The target, a DUF892 family protein from Bradyrhizobium or possibly one domain of it, had this sequence: MKDLQKHLKKLRTDAAECKLISDLATDLEKRELFARLTDHLSVLASEVERAISAKVSQHGDGAIKTVARCSRIGSGFTTAALM

The starting design, a 66-residue minibinder, had this one: PPALERILRRVEAVMRYLRRMLERFDPGDEPFLRRAREILRDQRELARVVRALARRAARAASPPPQ

Predicted structure:
């Protein structure tokens, strides 16, 4: 999903530019229109980022950590030196 | 794919908002209108990419019998 990462970068850039246009606008109507557009683009960027992150999690970086935790079961006995 | 469909719906909503914004302003405000047109172009490209990804996912789920 490298195409989505490219578009995520564009979304963030476009949102930042819309925010700047809104912040610098002297016309209230233009300010509000670009502020609302900034919000739309920010939400969309969050959704794209979440979709990218879901695919990365499915590729199993956590699987290696889970296996390492299973190996630690024996270490738990050492801590229970009371009995 | 529900995540791709949600993204596509939001892209379409953003494009509708941009089209309405562009219709409200005369061409005399060129600098900010130019930015809005550029963003609309970016949204159309994203919609094409998301539609293509959704079609690939659908084809992978329904292989033809051979």
């Amino acid at each position: 999903m490298k195409d989505l990462q490219k578009h995520l970068k564009k979304l963030r850039t476009d949102a930042a530019e819309c925010k700047l246009i809104s912040d610098l606008a002297t016309d209230l109507e233009k300010r509000e229109l670009f502020a609302r557009l900034t919000d739309h683009l920010s939400v969309l960027a969050s959704e794209v980022e979440r979709a990218i992150s879901a695919k990365v999690s499915q590729h199993g970086d956590g699987a290696i950590k889970t296996v390492a935790r299973c190996s630690r079961i024996g270490s738990g006995f050492t801590t229970a030196a009371l009995m | 794919p529900p995540a791709l469909e949600r993204i596509l719906r939001r892209v379409e909503a953003v494009m509708r908002y941009l089209r309405r914004m562009l219709e409200r302003f005369d061409p005399g405000d060129e600098p900010f209108l130019r930015r809005a047109r550029e963003i609309l172009r970016d949204q159309r490209e994203l919609a094409r990419v998301v539609r293509a990804l959704a079609r690939r996912a659908a084809r992978a789920a329904s292989p033809p019998p051979q």

The site was a largely helical surface with a hydrophobic middle that included target L4, L11, L33, F34, L37, L41, L44 and V48. Around it lay polar and charged side chains, among them target H7, K10, D14, E29, H40 and E47. The binder laid two helices across this surface, the first running from target V48 toward E29 and the second returning from target K30 toward L4.

All structures and binding outcomes here were computed, and none was measured in an experiment. Each variant was built on the working design, the best one up to that point, and compared with it. Target residues are labelled as such, and all others belong to the binder.

The first variant combined E45N, L46G and L53I, and it ranked lower than the start. L46 had rested against target H7, L11 and L44, whereas glycine only grazed target H7. N45 lost the salt bridge to target K10, while I53 kept the contact with target L4. Glycine both removes packing surface and destabilizes helices, so L46G was a plausible cause, though it was not tested alone.

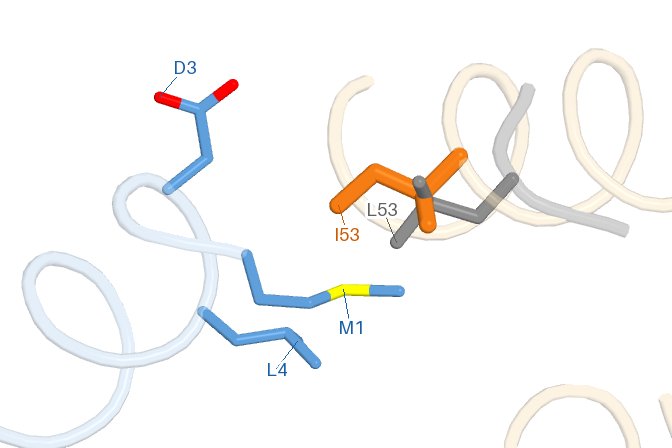
L53I is shown near target M1, D3 and L4, with the old side chain in gray, the new one in orange and target residues in blue. These views use one predicted model apiece and draw its polar contacts as dashes; the description keeps to bonds found in a majority of the models.

With I7T, L18F and R24K, predicted binding was reduced. T7 stayed against target E47 but no longer reached target V48, and K24 did not keep the salt bridge to target E29. F18 still met target L37, but its neighbor Y17 lost a hydrogen bond to the backbone of target L33. Any of these losses along the first helix could have contributed, and the start remained the working design.

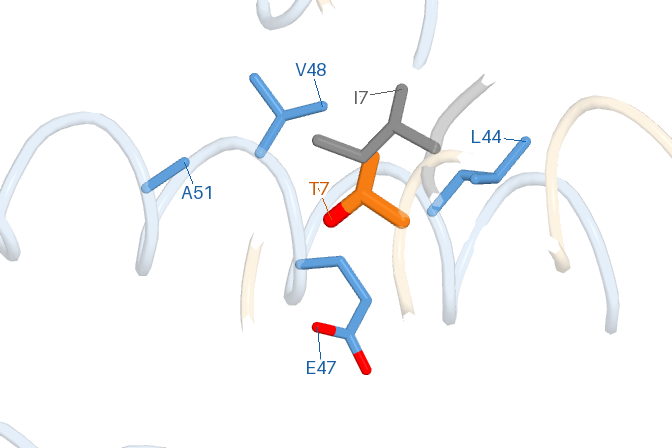
I7T is shown with target L44, E47, V48 and A51.

The variant carrying V14T, F32Y and L46F was predicted to bind better. F46 kept the leucine's contacts with target H7, L11 and L44 and extended to target L4 and V48. Y32 added target I21 to its existing partners, target K30 and F34, while T14 sat against target H40 as valine had. Broader coverage of hydrophobic surface may explain the gain, although R10 lost contact with target L44. All three mutations entered the working design.

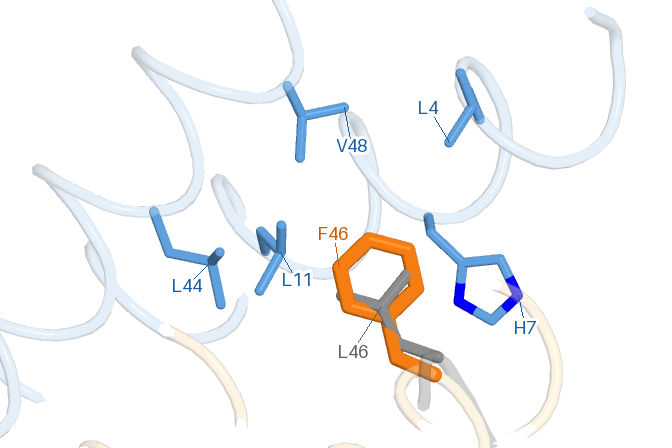
L46F appears among target L4, H7, L11, L44 and V48.

A3M, V11I and D42R came next, and predicted binding improved. D42 had formed a salt bridge with target K10 but also sat close to the negative charge of target D14. Arginine replaced that arrangement with a salt bridge to target D14. Where A3 had only brushed target A51, the longer methionine lay along target R50, A51 and A54, and I11 stayed on target L44. Relief of charge repulsion and added packing were both reasonable explanations, and the three mutations were carried forward together.

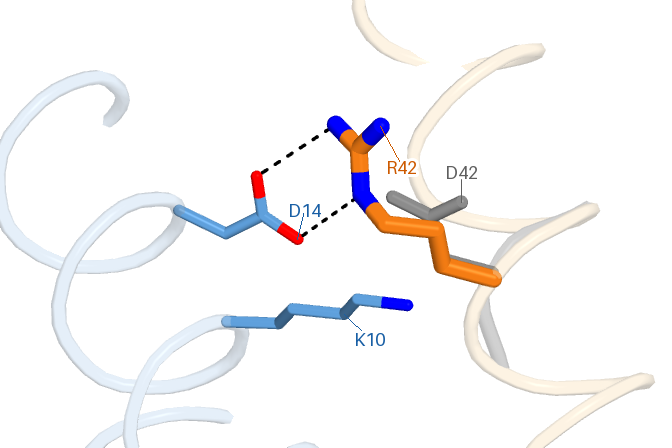
D42R is shown beside target K10 and D14.

Y17I, M21A and I39M gave a poorer predicted binder and were not kept. Y17 had lain against target R36, L37 and H40 while hydrogen-bonding to the backbone of target L33. Isoleucine, shorter and without a hydroxyl, lost that bond and the contact with target R36. A21 retained target L33 but gave up target F34 and L37, and M39 traded target L41 for target E17 and C18. Thinner coverage of the patch around target L37 probably contributed.

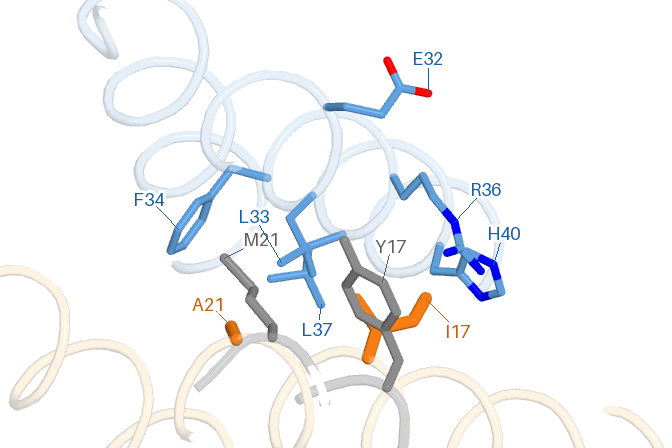
Y17I and M21A are shown with target L33, F34, R36, L37 and H40.

A variant with Y17I, L18I and Q43Y ranked far lower than the working design. The backbone hydrogen bond from position 17 disappeared again, this time along with its contact to target L37, although I18 still touched that leucine. Y43 gained packing against target L11 and L41 and a hydrogen bond to target D14, while R6 lost a salt bridge to target E47. Attractive new contacts at one position thus did not guarantee a better design overall.

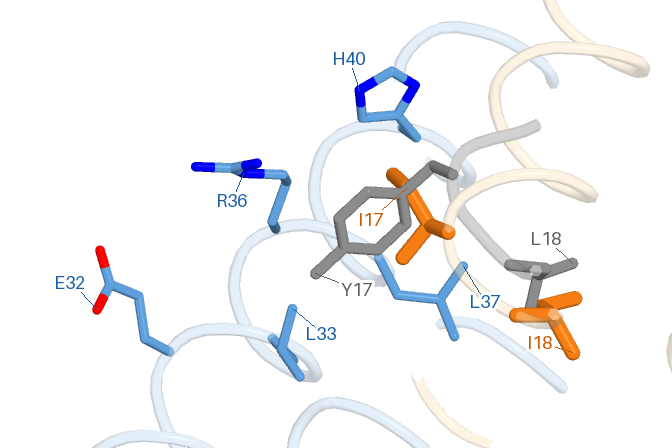
Y17I and L18I appear near target L33, R36, L37 and H40.

After F25W, E45I and L53F, predicted binding was greatly reduced. W25 met target K30, L33 and F34 just as phenylalanine had, and position 45 still only skimmed target H7. F53 kept target L4 and picked up target D3, which V49 lost. These small shifts did not explain so large a drop, and the working design stayed as it was.

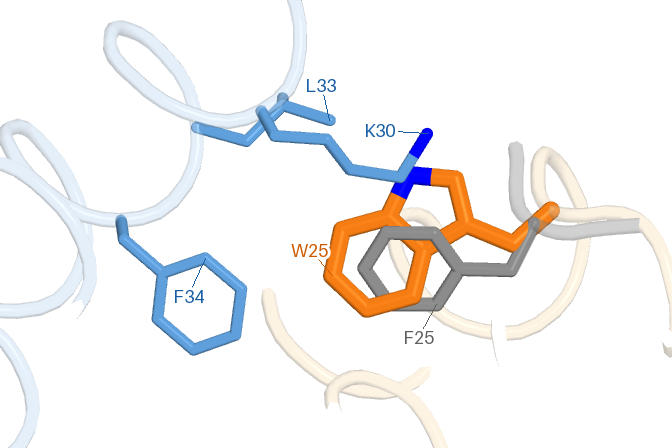
F25W is shown against target K30, L33 and F34.

The combination of R10V, Y32F and L53M was predicted to bind worse. R10 had lain along target V43 and E47, forming a salt bridge with the latter, whereas valine touched only target L44. F32 kept the tyrosine's contacts with target I21, K30 and F34, and M53 remained on target L4. The loss of a polar partner for target E47 was therefore the most visible candidate for the decline.

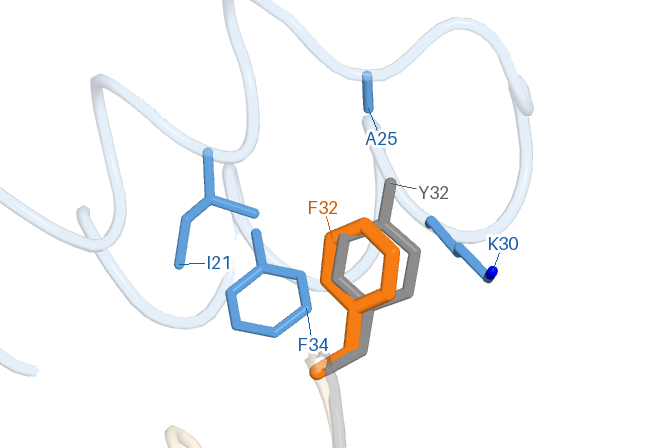
Y32F appears with target I21, A25, K30 and F34.

I7A, I11K and R42K produced a far poorer predicted binder. This variant could not be placed reliably on the target, so only the old contacts offered clues. I7 had covered target E47 and V48, I11 had rested on target L44, and R42 had paired with target D14. Lysine preserved the charge at position 42, so the likelier trouble was shrinking one hydrophobic side chain and putting a charge, which is costly to bury, in place of another.

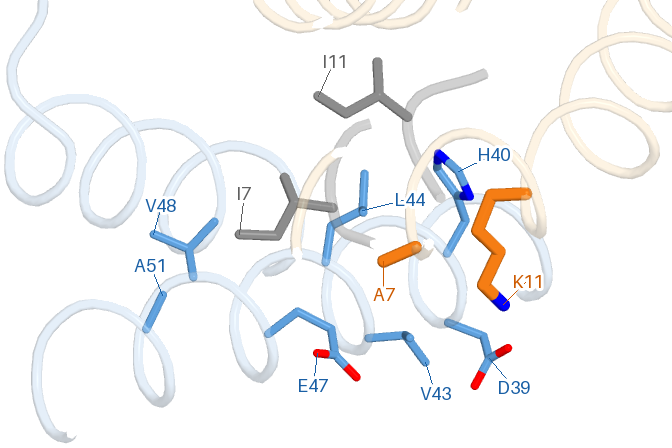
I7A and I11K are shown with target H40, V43, L44, E47 and V48.

The variant with R10T, E23R and E38R ranked higher and became the working design. T10 exchanged the salt bridge to target E47 for a hydrogen bond and moved its packing from target V43 to target L44. Threonine resembles valine in shape but has a hydroxyl, which may be why it suited a position between a leucine and a glutamate. Neither R23 nor R38 held a lasting contact with the target, but they made the binder considerably more positive, so the gain could not be assigned to T10 alone.

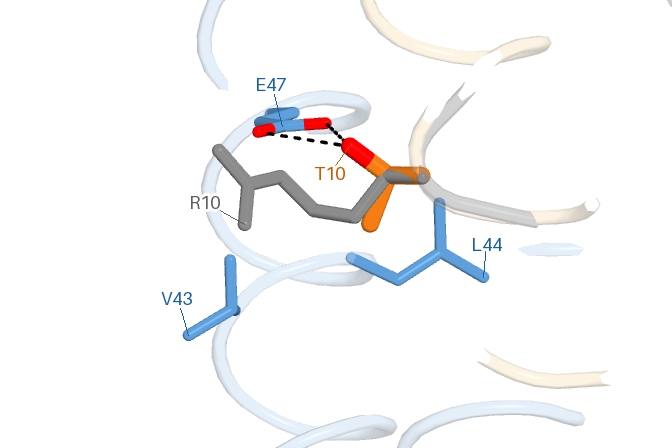
R10T is shown beside target V43, L44 and E47.

R20G, F25L and P63A left predicted binding essentially unchanged and were not adopted. Positions 20 and 63 had no persistent partner on the target before or after. In the loop between the helices, L25 kept target K30 but lost target F34. That contact seemed dispensable, perhaps because M21 and Y32 also covered the same ring.

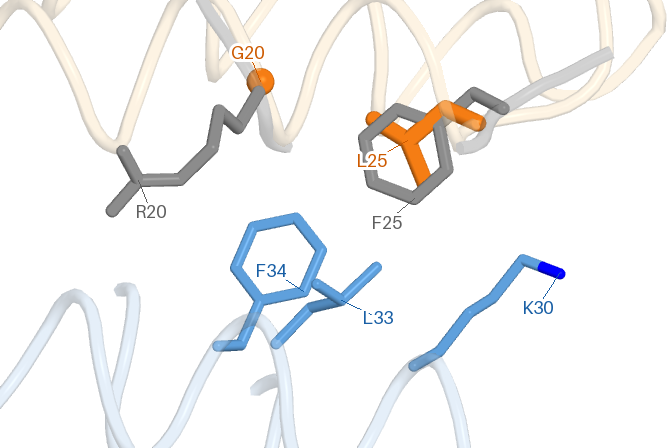
F25L and R20G are shown in a view that includes target K30, L33 and F34.

A13V, R24H and Q43D together ranked lower. H24 leaned on target L33 and gave up the salt bridge to target E29, a loss also seen in the earlier R24K variant. D43 put a negative charge near the hydrophobic target L11 and L41, though it hardly touched them. Either change could have been unfavorable, while position 13 remained at the fringe of target H40.

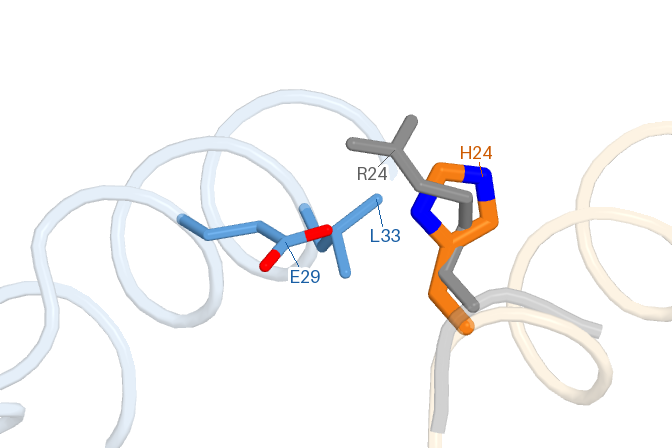
R24H appears with target E29 and L33.

When A13V was combined with F25L and R35Y, the variant ranked about level with the working design, which was retained. R35 had touched target I21, whereas tyrosine spread over target E17, C18, I21 and F34 and hydrogen-bonded to the backbone of target D14 and C18. R38 also gained a salt bridge to target E17. V13 changed little, and L25 exchanged target F34 for target L33. The contacts did not explain why this richer interface brought no net gain.

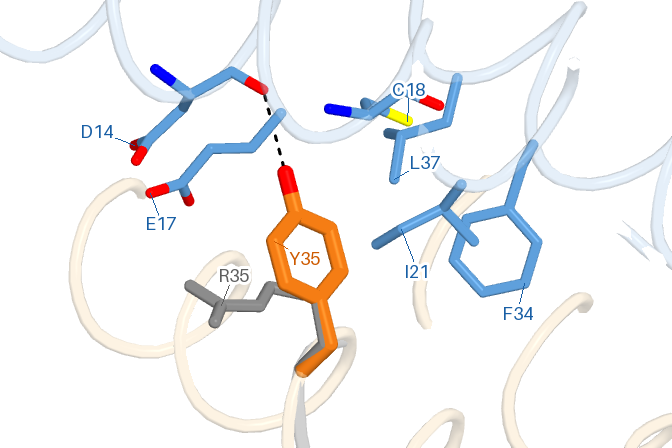
R35Y is shown among target D14, E17, C18, I21 and F34.

R6Q, R42N and F46L made no clear difference to predicted binding and were set aside. Q6 drew back from target E47, and N42 replaced the salt bridge to target D14 with a hydrogen bond. L46 lost target L4 and V48 but touched target L11, and E45 regained its salt bridge to target K10. Although F46 and R42 had each arrived in an improved variant, neither appeared indispensable in this setting.

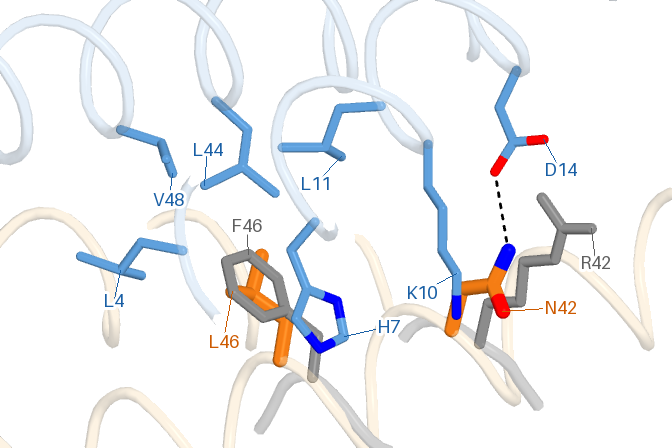
F46L and R42N appear with target L4, H7, K10, L11, D14, L44 and V48.

A variant bearing M3D, R35M and R42S was predicted to bind about as well as the working design and did not replace it. D3 kept only target A51, and S42 made just glancing contact with target K10 and D14. M35 added target E17 and F34 to the contact with target I21, possibly offsetting those losses. Together with R42N, this suggested that avoiding a negative charge at position 42 might matter more than making a salt bridge there.

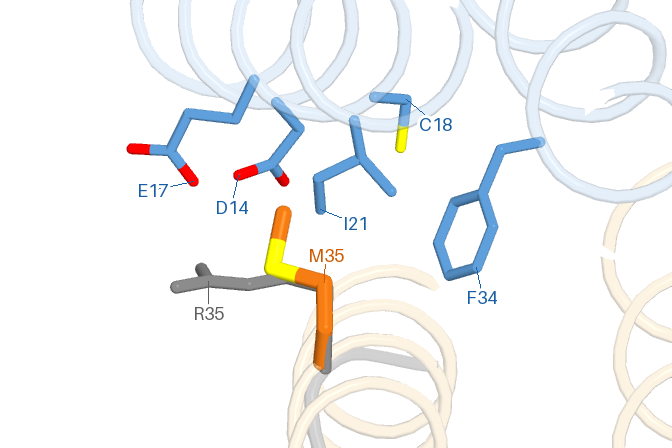
R35M is shown near target D14, E17, C18, I21 and F34.

With Y17T, M21V and V49T, predicted binding fell sharply. T17 kept only target L37, losing target R36 and H40 and the hydrogen bond to the backbone of target L33. V21 no longer reached target L37, and R20 now sat near the like charge of target R36. T49 gained a hydrogen bond to target H7 but lost target D3. As before, smaller side chains at positions 17 and 21 seemed a poor match for this patch.

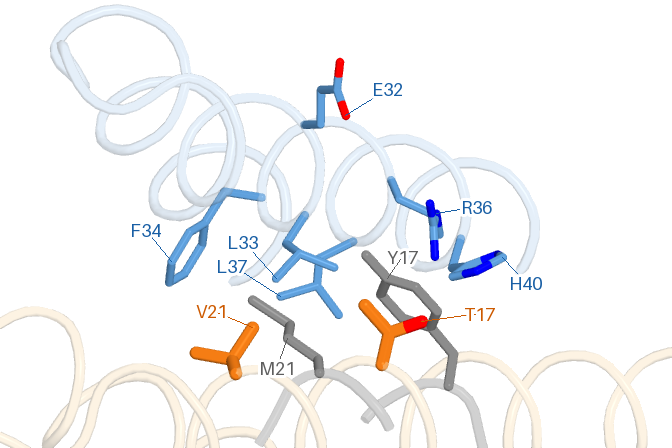
Y17T and M21V appear with target L33, F34, R36, L37 and H40.

I11A, A13V and Y17I yielded a variant that ranked far lower. I17 touched only target H40, and R20 again approached target R36. A11 still met target L44 and V13 settled against target H40, but T10, T14 and I39 lost their packing on target E47, H40 and L41, respectively. Since A13V had been tolerated in another combination, Y17I and I11A were the stronger suspects.

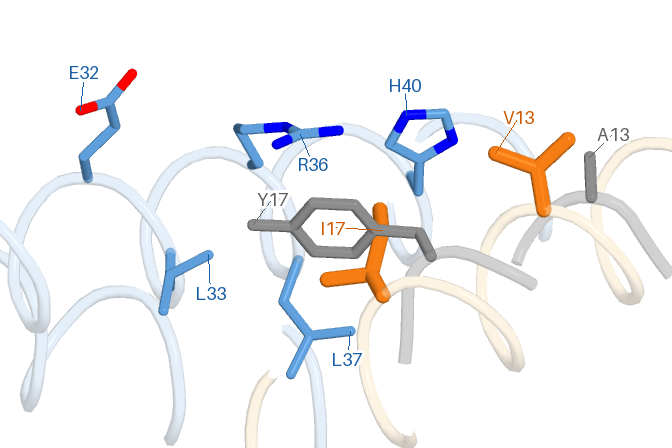
Y17I and A13V are shown with target L33, R36, L37 and H40.

The best design overall was the one formed when R10T, E23R and E38R joined the earlier V14T, F32Y, L46F, A3M, V11I and D42R. It ranked far higher than the start, and its interface was predicted with confidence.

Its sequence was: PPMLERILRTIEATMRYLRRMLRRFDPGDEPYLRRARRILRRQREFARVVRALARRAARAASPPPQ

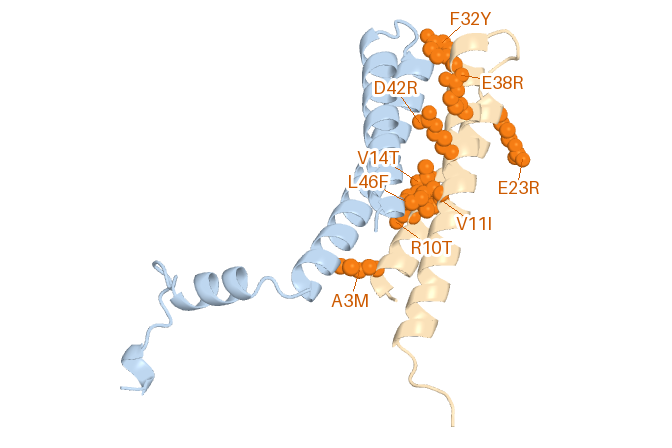
The whole final complex is shown with the target in pale blue, the binder in pale orange and the side chains that differ from the start as orange spheres.

Against this target, the predictions favored a continuous hydrophobic face with suitable polar partners at its edges, though every preference was inferred from mutations made in groups. The most consistent evidence concerned Y17, whose ring covered target R36, L37 and H40 and which hydrogen-bonded to the backbone of target L33. Every variant that replaced it ranked lower. The favored face also had M21 and L18 around target L37, hydrophobic I7 and I11 over target V48 and L44, and an aromatic residue at 32 beside target F34. Phenylalanine or leucine at 46 and leucine at 53 completed it.

At the edges, the predictions favored a polar partner for target E47 at position 10, with threonine in the best design, arginine at 24 for target E29, and arginine or a neutral polar residue at 42 near target D14. Positions 3 and 35 were more forgiving, and extra contacts from position 35 brought no evident benefit. The predictions argued against shrinking the side chains at 7, 11, 17 and 21, putting glycine at 46, introducing a charge against target L44, or placing an acid at 42 beside target D14.